The target is the mRNA interferase MazF from Desulfomicrobium.

Target sequence: MIKRGDIFVMPFPFTDLKNAKVRPVLVLSSLPGNDCIVCMLTTQPSRSQYAVPLSPNDTKNAAVRPGLIRVDRIVTCEDRIFLKKIDELKPDKLQETLDATKTVFD

Starting antibody Fv, numbered sequentially along each chain: VH: QVQLVQSGAEVKKPGASVKVSCKASGYTFTSHTIHWVRQAPGQGLEWMGWIDPAIGRTNYTQMFQGRVTMTRDTSISTAYMEVSRLRSDDTAVYYCARGKFVAWDGEYFDVWGKGTTVTVSS VL: QSALTQPPSASGSPGQSVTISCTGTSSDVRNLDYVSWYQQHPGKAPKLMIYEASKRASGVPDRFSGSKSGNTASLTVSGLQAEDEADYYCSSNLDIYIPVFGGGTKLTVL

Modelled complex:
């Protein structure tokens, strides 16, 4: 079962599983009908107010790179496009991220 | 104390199917991918495919596409690998291994089952 | 043939050092930063020795070390002991989530 705070890798550009580069995403919400709302993770620097710092210490498996959670890079996708679950955010970072996500719509 | 315990040796005739089990313990079963790797007598390691226990997604090497099925039962923390239409050159030891990710896209096999010998002979 | 090439054999005398290479032979091989090395004694399952090219797995003696340069990863066993006689496999990932193994190297302790 897919839940808020799960970190998956999925093919880019969200088309199929062949020959695609993987992209890490964070599940913000699990929706009815096997849809999810996700946001992108990146190692690219940003001064955006909508970029939440992420480190391996913020996740249960420490399977992420140091980087950013881009809460302004939100998409809806079907869960069938996910390749593998790699990690989960710890509760404190998840709450920080959800709070930051709300500010995108202020 | 992470363990993967595999089912026992199998002897099969050509054309039959074999299903090998891999029971995980000592960790949250859905937190890591399970890979299947085989090794024919005197040969090297050959990756067959993986299953993500969290979502049931699989990926198989092209050689086994259409002949292999990987499944899991999360209620008993067990992965399964089935090969159909067996041939004599499918005689091998079949291993399950736990995949562990690092840096979003690196993966290595930190825990291995003891292997299940499958012999295919007339 | 495998996208990772290893010599089929290597040898050394007790107390010496041996280096086993693992070379990416295909543009599909991802960065060797994620190379892992496995030791396999006859009749036994493989055992993780090195991950992320140079990090030792828990319980692995520090006489085992890993490195990489360009498109080649290396496993070095120093202070060679009789128990190090085994097959050694490198592994990495193809372009995405598809693992590949090298062909293996039989290490003989003379």

All structures are computed, and the effects on binding are predicted from those modelled interfaces rather than measured.

## Mutant 1

The first mutant is VH T33D + VH R57V + VL I96M. VH T33 in CDR-H1 rests against target K84, VH R57 in CDR-H2 hydrogen-bonds to the backbone of target R80 and F82, and VL I96 in CDR-L3 touches target V22. Once these replacements are made, the predicted interaction is severely undermined relative to the starting design. The Fv cannot be placed reliably, perhaps because valine cannot supply arginine's hydrogen bonds.

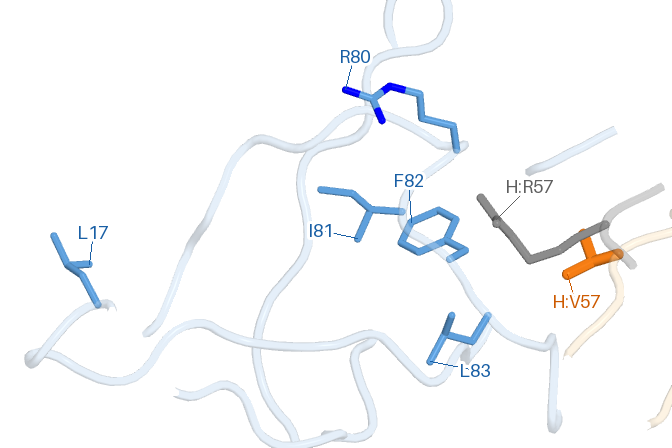
VH R57V near target R80, F82 and L83, with the old side chain gray, the new one orange and target residues blue. These views use one predicted model apiece and draw its polar contacts as dashes; a bond that most other predictions lack is treated as absent in the text.

## Mutant 2

VH T33I + VH R57W puts hydrophobic side chains at the contacts with target K84 and the R80 and F82 backbone. This variant should bind far less tightly than the starting design. Its binding mode is uncertain, and aromatic bulk may be a poor substitute for arginine's polar tip.

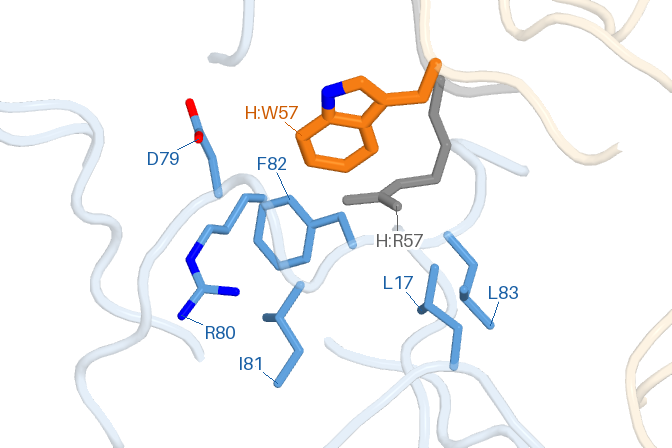
VH R57W, superimposed on the earlier design's pose, near target R80, F82 and L83.

## Mutant 3

VH R57V + VL I96V shortens the side chains that meet the target's F82 region and V22, respectively. For this binder, predicted association is strongly disfavored relative to the starting design. No dependable complex emerges even with VH T33 intact, which points toward the loss of VH R57 without isolating it.

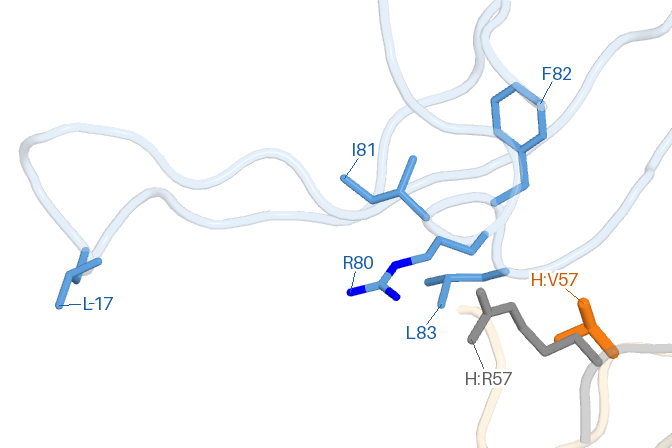
VH R57V beside target R80, I81, F82 and L83.

## Mutant 4

VH T33D + VH I55K introduces charges where threonine touches target K84 and the CDR-H2 isoleucine lies against target I2, F8 and F82. When binding is modelled, the pair hurts it greatly. The arrangement is unresolved, but burying lysine in that nonpolar patch would probably be costly.

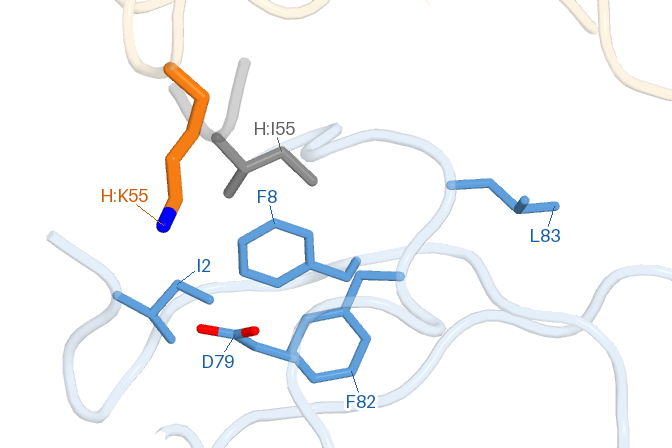
VH I55K near target I2, F8 and F82.

## Mutant 5

VH A103I + VL Y97K replaces a CDR-H3 alanine, whose backbone hydrogen-bonds to target A63 and R65, and a CDR-L3 tyrosine lying on target V22 and L83. Once both are changed, the predicted interaction is greatly weakened, so the starting design remains the best so far. No trustworthy structure results. Branched isoleucine may strain the loop, or lysine may suit the nonpolar surface poorly.

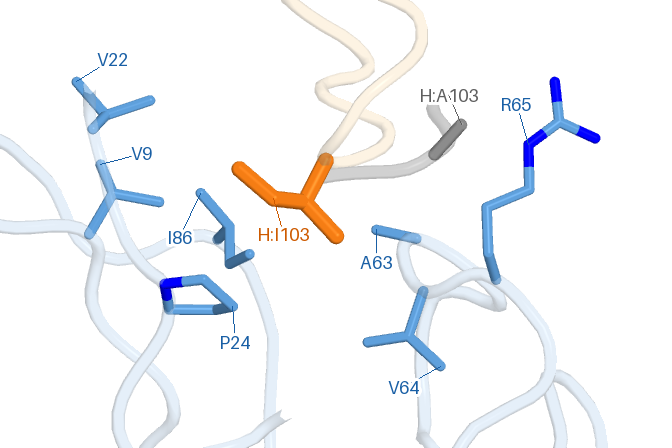
VH A103I near target A63, V64 and R65.

## Mutant 6

VH V102F + VH D105E alters CDR-H3, where valine grazes target A63 and aspartate forms a salt bridge with target R65. The variant should bind about as well as the starting design, which is retained. Phenylalanine remains peripheral and glutamate keeps the bridge, so the added size seems to offer little. VH A103 loses its hydrogen bond to target R65.

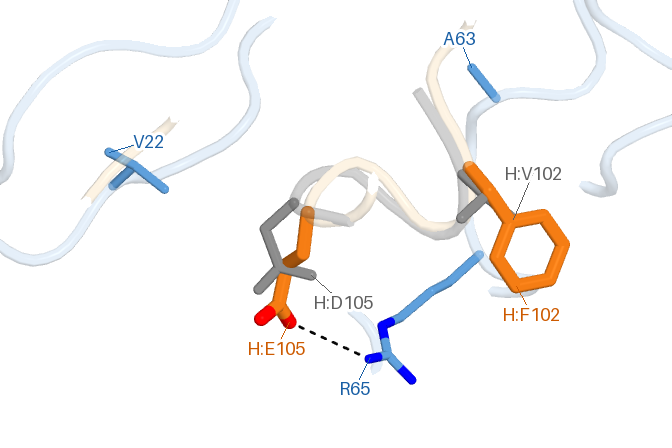
VH V102F + VH D105E with target V22, A63 and R65.

## Mutant 7

VH S31L + VH A103D replaces a CDR-H1 serine that only brushes target N61 and the alanine bonded to target A63 and R65. Predicted association is strongly favored over the starting design, making this the best design so far.

VH L31 lies against target D87 and E88, and its backbone hydrogen-bonds to target N61. VH D103 trades the backbone bonds for a salt bridge with target R65. The wider packing and charge pairing plausibly outweigh VH W104's lost contacts with target L41, T43 and V64, although their shares cannot be separated.

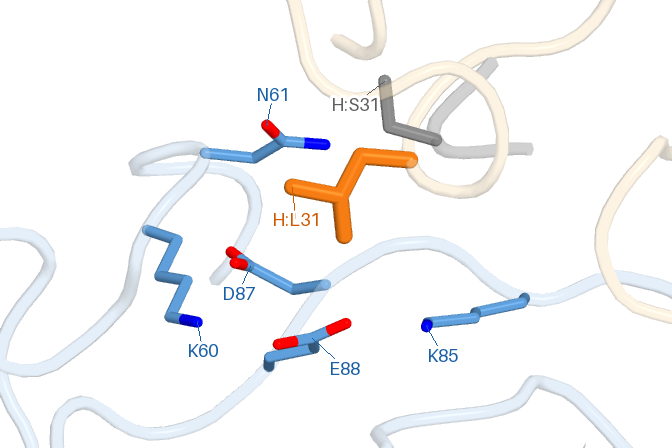
VH S31L among target K60, N61, D87 and E88.

## Mutant 8

VH T30R + VH D52N changes a CDR-H1 threonine at the fringe of target K85 and a CDR-H2 aspartate that touches target K84 and hydrogen-bonds to the K85 backbone. Evaluated against the best design so far, the pair badly hurts predicted binding. Its contacts cannot be assigned, but a more positive surface may be unwelcome beside these lysines.

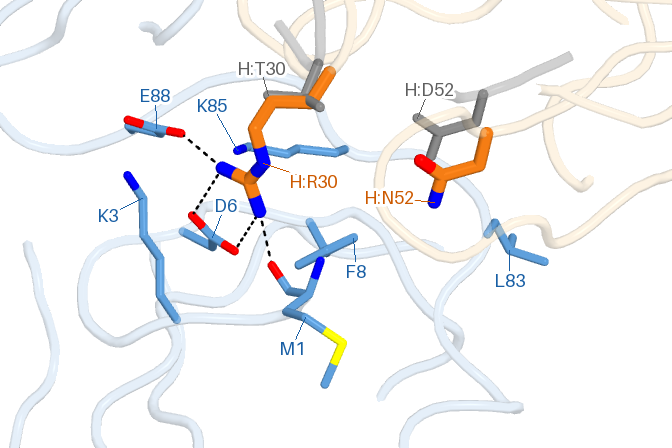
VH T30R + VH D52N near target K3, D6, F8 and K85.

## Mutant 9

VH L31D + VH D103H exchanges the leucine on target D87 and E88 and the aspartate paired with target R65. Once these replacements are made, the predicted interaction is undermined. VH D31 bridges to target K60 and K85 but sits near the like-charged E88, while VH H103 regains the backbone bond to target A63 and loses the salt bridge. Repulsion and reduced packing may outweigh the gains.

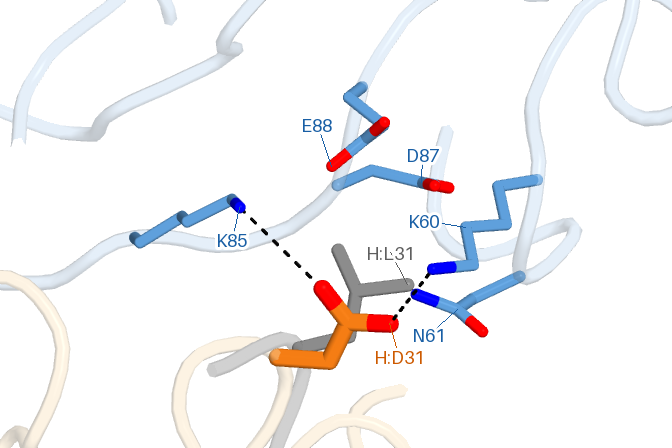
VH L31D with target K60, K85 and E88.

## Mutant 10

VH I55P + VH R57H alters the CDR-H2 residues that cover target I2, F8 and F82 and bond to the R80 and F82 backbone. The variant should bind far less tightly than the best design so far. No convincing orientation is found. Proline may distort the loop, and histidine may lack arginine's reach.

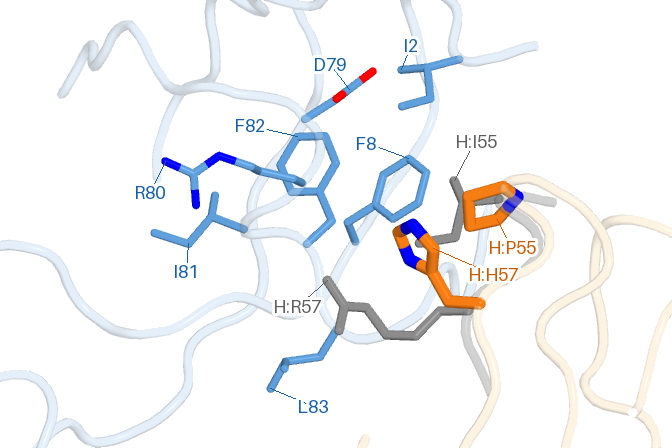
VH I55P + VH R57H, overlaid on the earlier design's pose, near target F8, R80 and F82.

## Mutant 11

VH F101E + VH D105E replaces a CDR-H3 ring resting on target K84 and I86 and an aspartate now only skimming target R65. For this binder, predicted association is disfavored relative to the best design so far. The glutamates form salt bridges with target K84 and R65, respectively, while VH T33 loses a hydrogen bond to K84. The new pairs may not repay the loss of the ring and the cost of stripping water from charges.

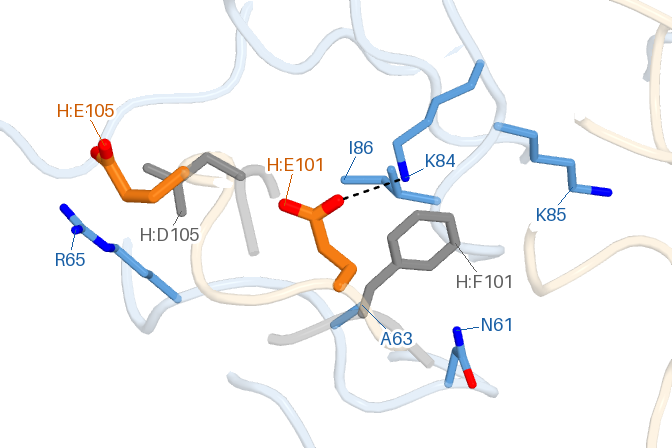
VH F101E + VH D105E with target R65, K84 and I86.

## Mutant 12

VH T33D + VH F101Q + VH D103Y changes both the threonine and the phenylalanine that contact target K84, along with the salt-bridge partner of target R65. In the computed evaluation, the combination greatly hurts binding. VH D33 bridges to target K84, VH Q101 touches target A63 and I86, and VH Y103 lies on target V64 and R65 with a backbone bond to A63. Losing both the phenylalanine and the R65 charge pair is a plausible cause.

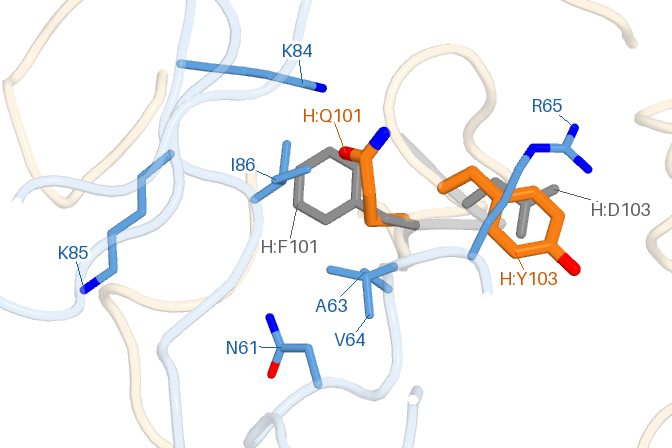
VH F101Q + VH D103Y with target A63, R65, K84 and I86.

## Mutant 13

In VH A54M + VH I55L + VL P99T, the original CDR-H2 alanine touches target K85, the isoleucine covers target I2, F8 and F82, and the CDR-L3 proline makes no lasting contact. Once all three are replaced, the predicted interaction is strengthened, and this becomes the best design so far.

VH M54 extends to target M1, I2 and F8 while keeping K85, and VH L55 meets target F8, F82, L83 and K84. Fuller coverage of the hydrophobic patch probably helps. VL T99 has no stable contact either, though an indirect contribution is possible.

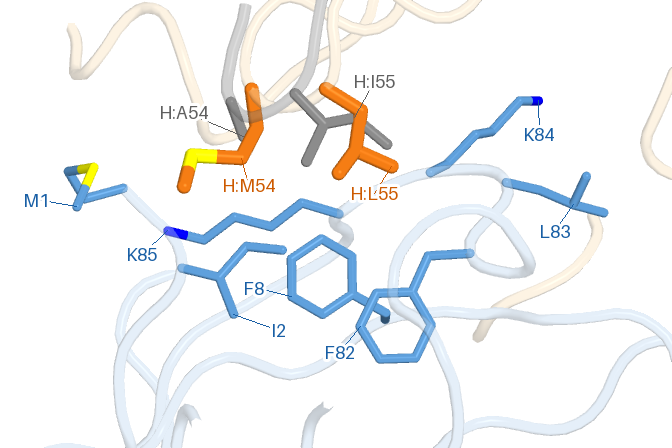
VH A54M + VH I55L against target M1, I2, F8 and F82.

## Mutant 14

VH L31Y + VL Y97F enlarges the leucine now nestled among target K60, N61, D87 and E88, and removes the hydroxyl from the tyrosine on target L83. The variant should bind far less tightly than the best design so far. VH Y31 touches target K85 and hydrogen-bonds to E88 but leaves K60, N61 and D87, while VL F97 contacts target V22 and L83. Tyrosine may be too bulky for the leucine's site, although the VL replacement could also matter.

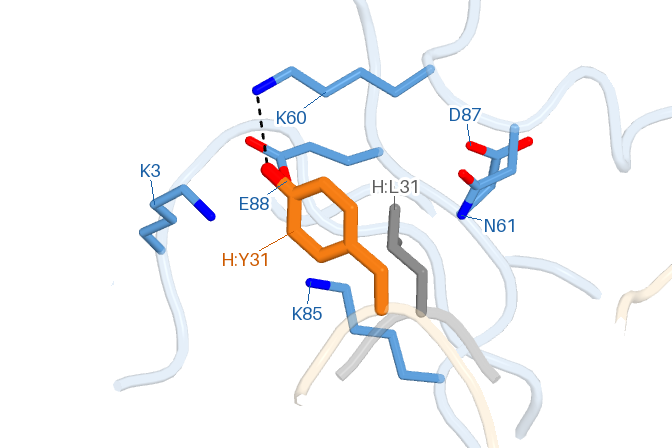
VH L31Y near target K60, N61, K85 and E88.

## Mutant 15

VH R57Q + VH E107D shortens the arginine bonded to the target R80 and F82 backbone and the CDR-H3 glutamate paired with target K84. Predicted association is strongly disfavored relative to the best design so far. The complex is too uncertain to interpret, but both side chains may fall short of their partners.

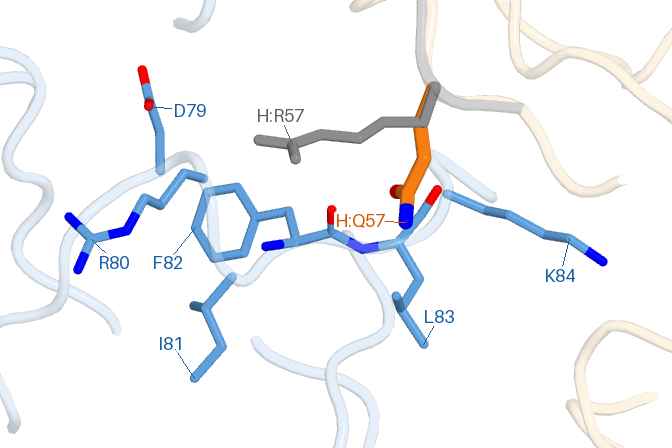
VH R57Q, placed on the earlier design's pose, near target R80, F82 and K84.

## Mutant 16

VH W104L + VH G106Y replaces a CDR-H3 tryptophan lying on target V9, P24 and R65 and a glycine with no persistent contact. When evaluated, the pair helps predicted binding and is carried forward into the best design so far.

VH L104 contacts target V22, P24, R65 and I86 and forms a backbone hydrogen bond with target A63. The smaller hydrophobe may let the loop settle more closely. VH Y106 finds no steady partner, but could stiffen the loop.

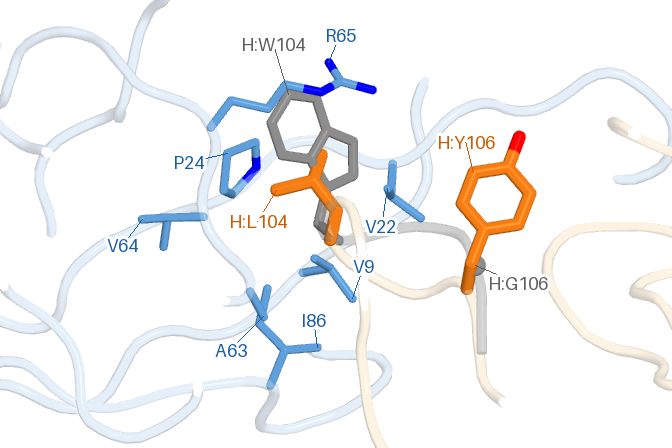
VH W104L + VH G106Y with target V22, P24, A63, R65 and I86.

## Mutant 17

VH M54L + VH L104W changes the methionine on target M1, F8 and K85 and the leucine on target V22, P24, R65 and I86. Once both are replaced, the predicted interaction is weakened. VH L54 no longer reaches target M1, VH W104 exchanges target V22 for T43 and V64, and VH D103 loses its salt bridge with target R65. Since tryptophan keeps the backbone bond to target A63, altered packing and charge pairing seem likelier causes.

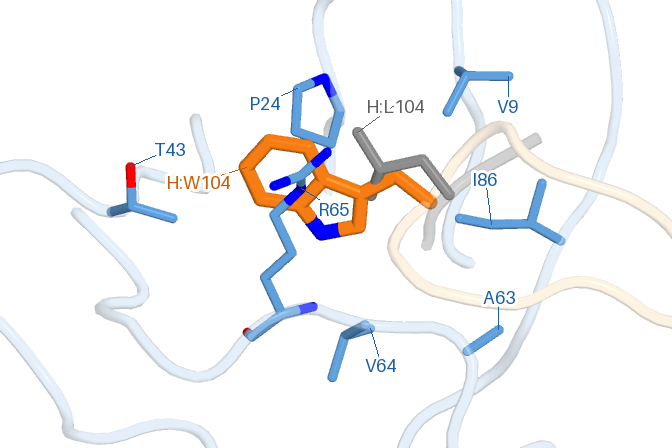
VH L104W with target P24, T43, V64, R65 and I86.

## What the predictions favor

The best design overall is mutant 16, predicted to bind far better than the starting design, with a confidently modelled interface. It carries VH S31L + VH A54M + VH I55L + VH A103D + VH W104L + VH G106Y + VL P99T.

Final sequence: VH: QVQLVQSGAEVKKPGASVKVSCKASGYTFTLHTIHWVRQAPGQGLEWMGWIDPMLGRTNYTQMFQGRVTMTRDTSISTAYMEVSRLRSDDTAVYYCARGKFVDLDYEYFDVWGKGTTVTVSS VL: QSALTQPPSASGSPGQSVTISCTGTSSDVRNLDYVSWYQQHPGKAPKLMIYEASKRASGVPDRFSGSKSGNTASLTVSGLQAEDEADYYCSSNLDIYITVFGGGTKLTVL

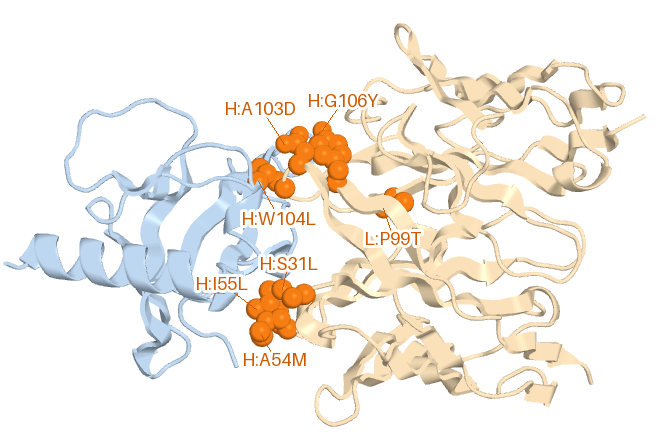
The final complex, with the target pale blue, the binder pale orange and side chains that differ from the start as orange spheres.

Because every mutant combines replacements, preferences at single positions remain inferences. The predictions favor flexible or medium-sized hydrophobic side chains at three sites: VH L31 beside target K60, N61 and D87; VH M54 and L55 over target M1, I2, F8 and F82; and VH L104 against target V22, P24 and I86. Aromatic VH W50 and F101 cover the target strand from L83 to I86, while VL I96 and Y97 add packing around target V22 and L83.

They also favor a few well-placed polar groups: acidic VH D103 and E107 opposite target R65 and K84, VH D52 at the target K85 backbone, and the long donor VH R57 at the target R80 and F82 backbone. Every mutant lacking that arginine is predicted to bind far worse. The predictions likewise argue against lysine on the nonpolar patches, proline at VH 55, aspartate or tyrosine at VH 31, and giving up hydrophobic packing merely to add salt bridges.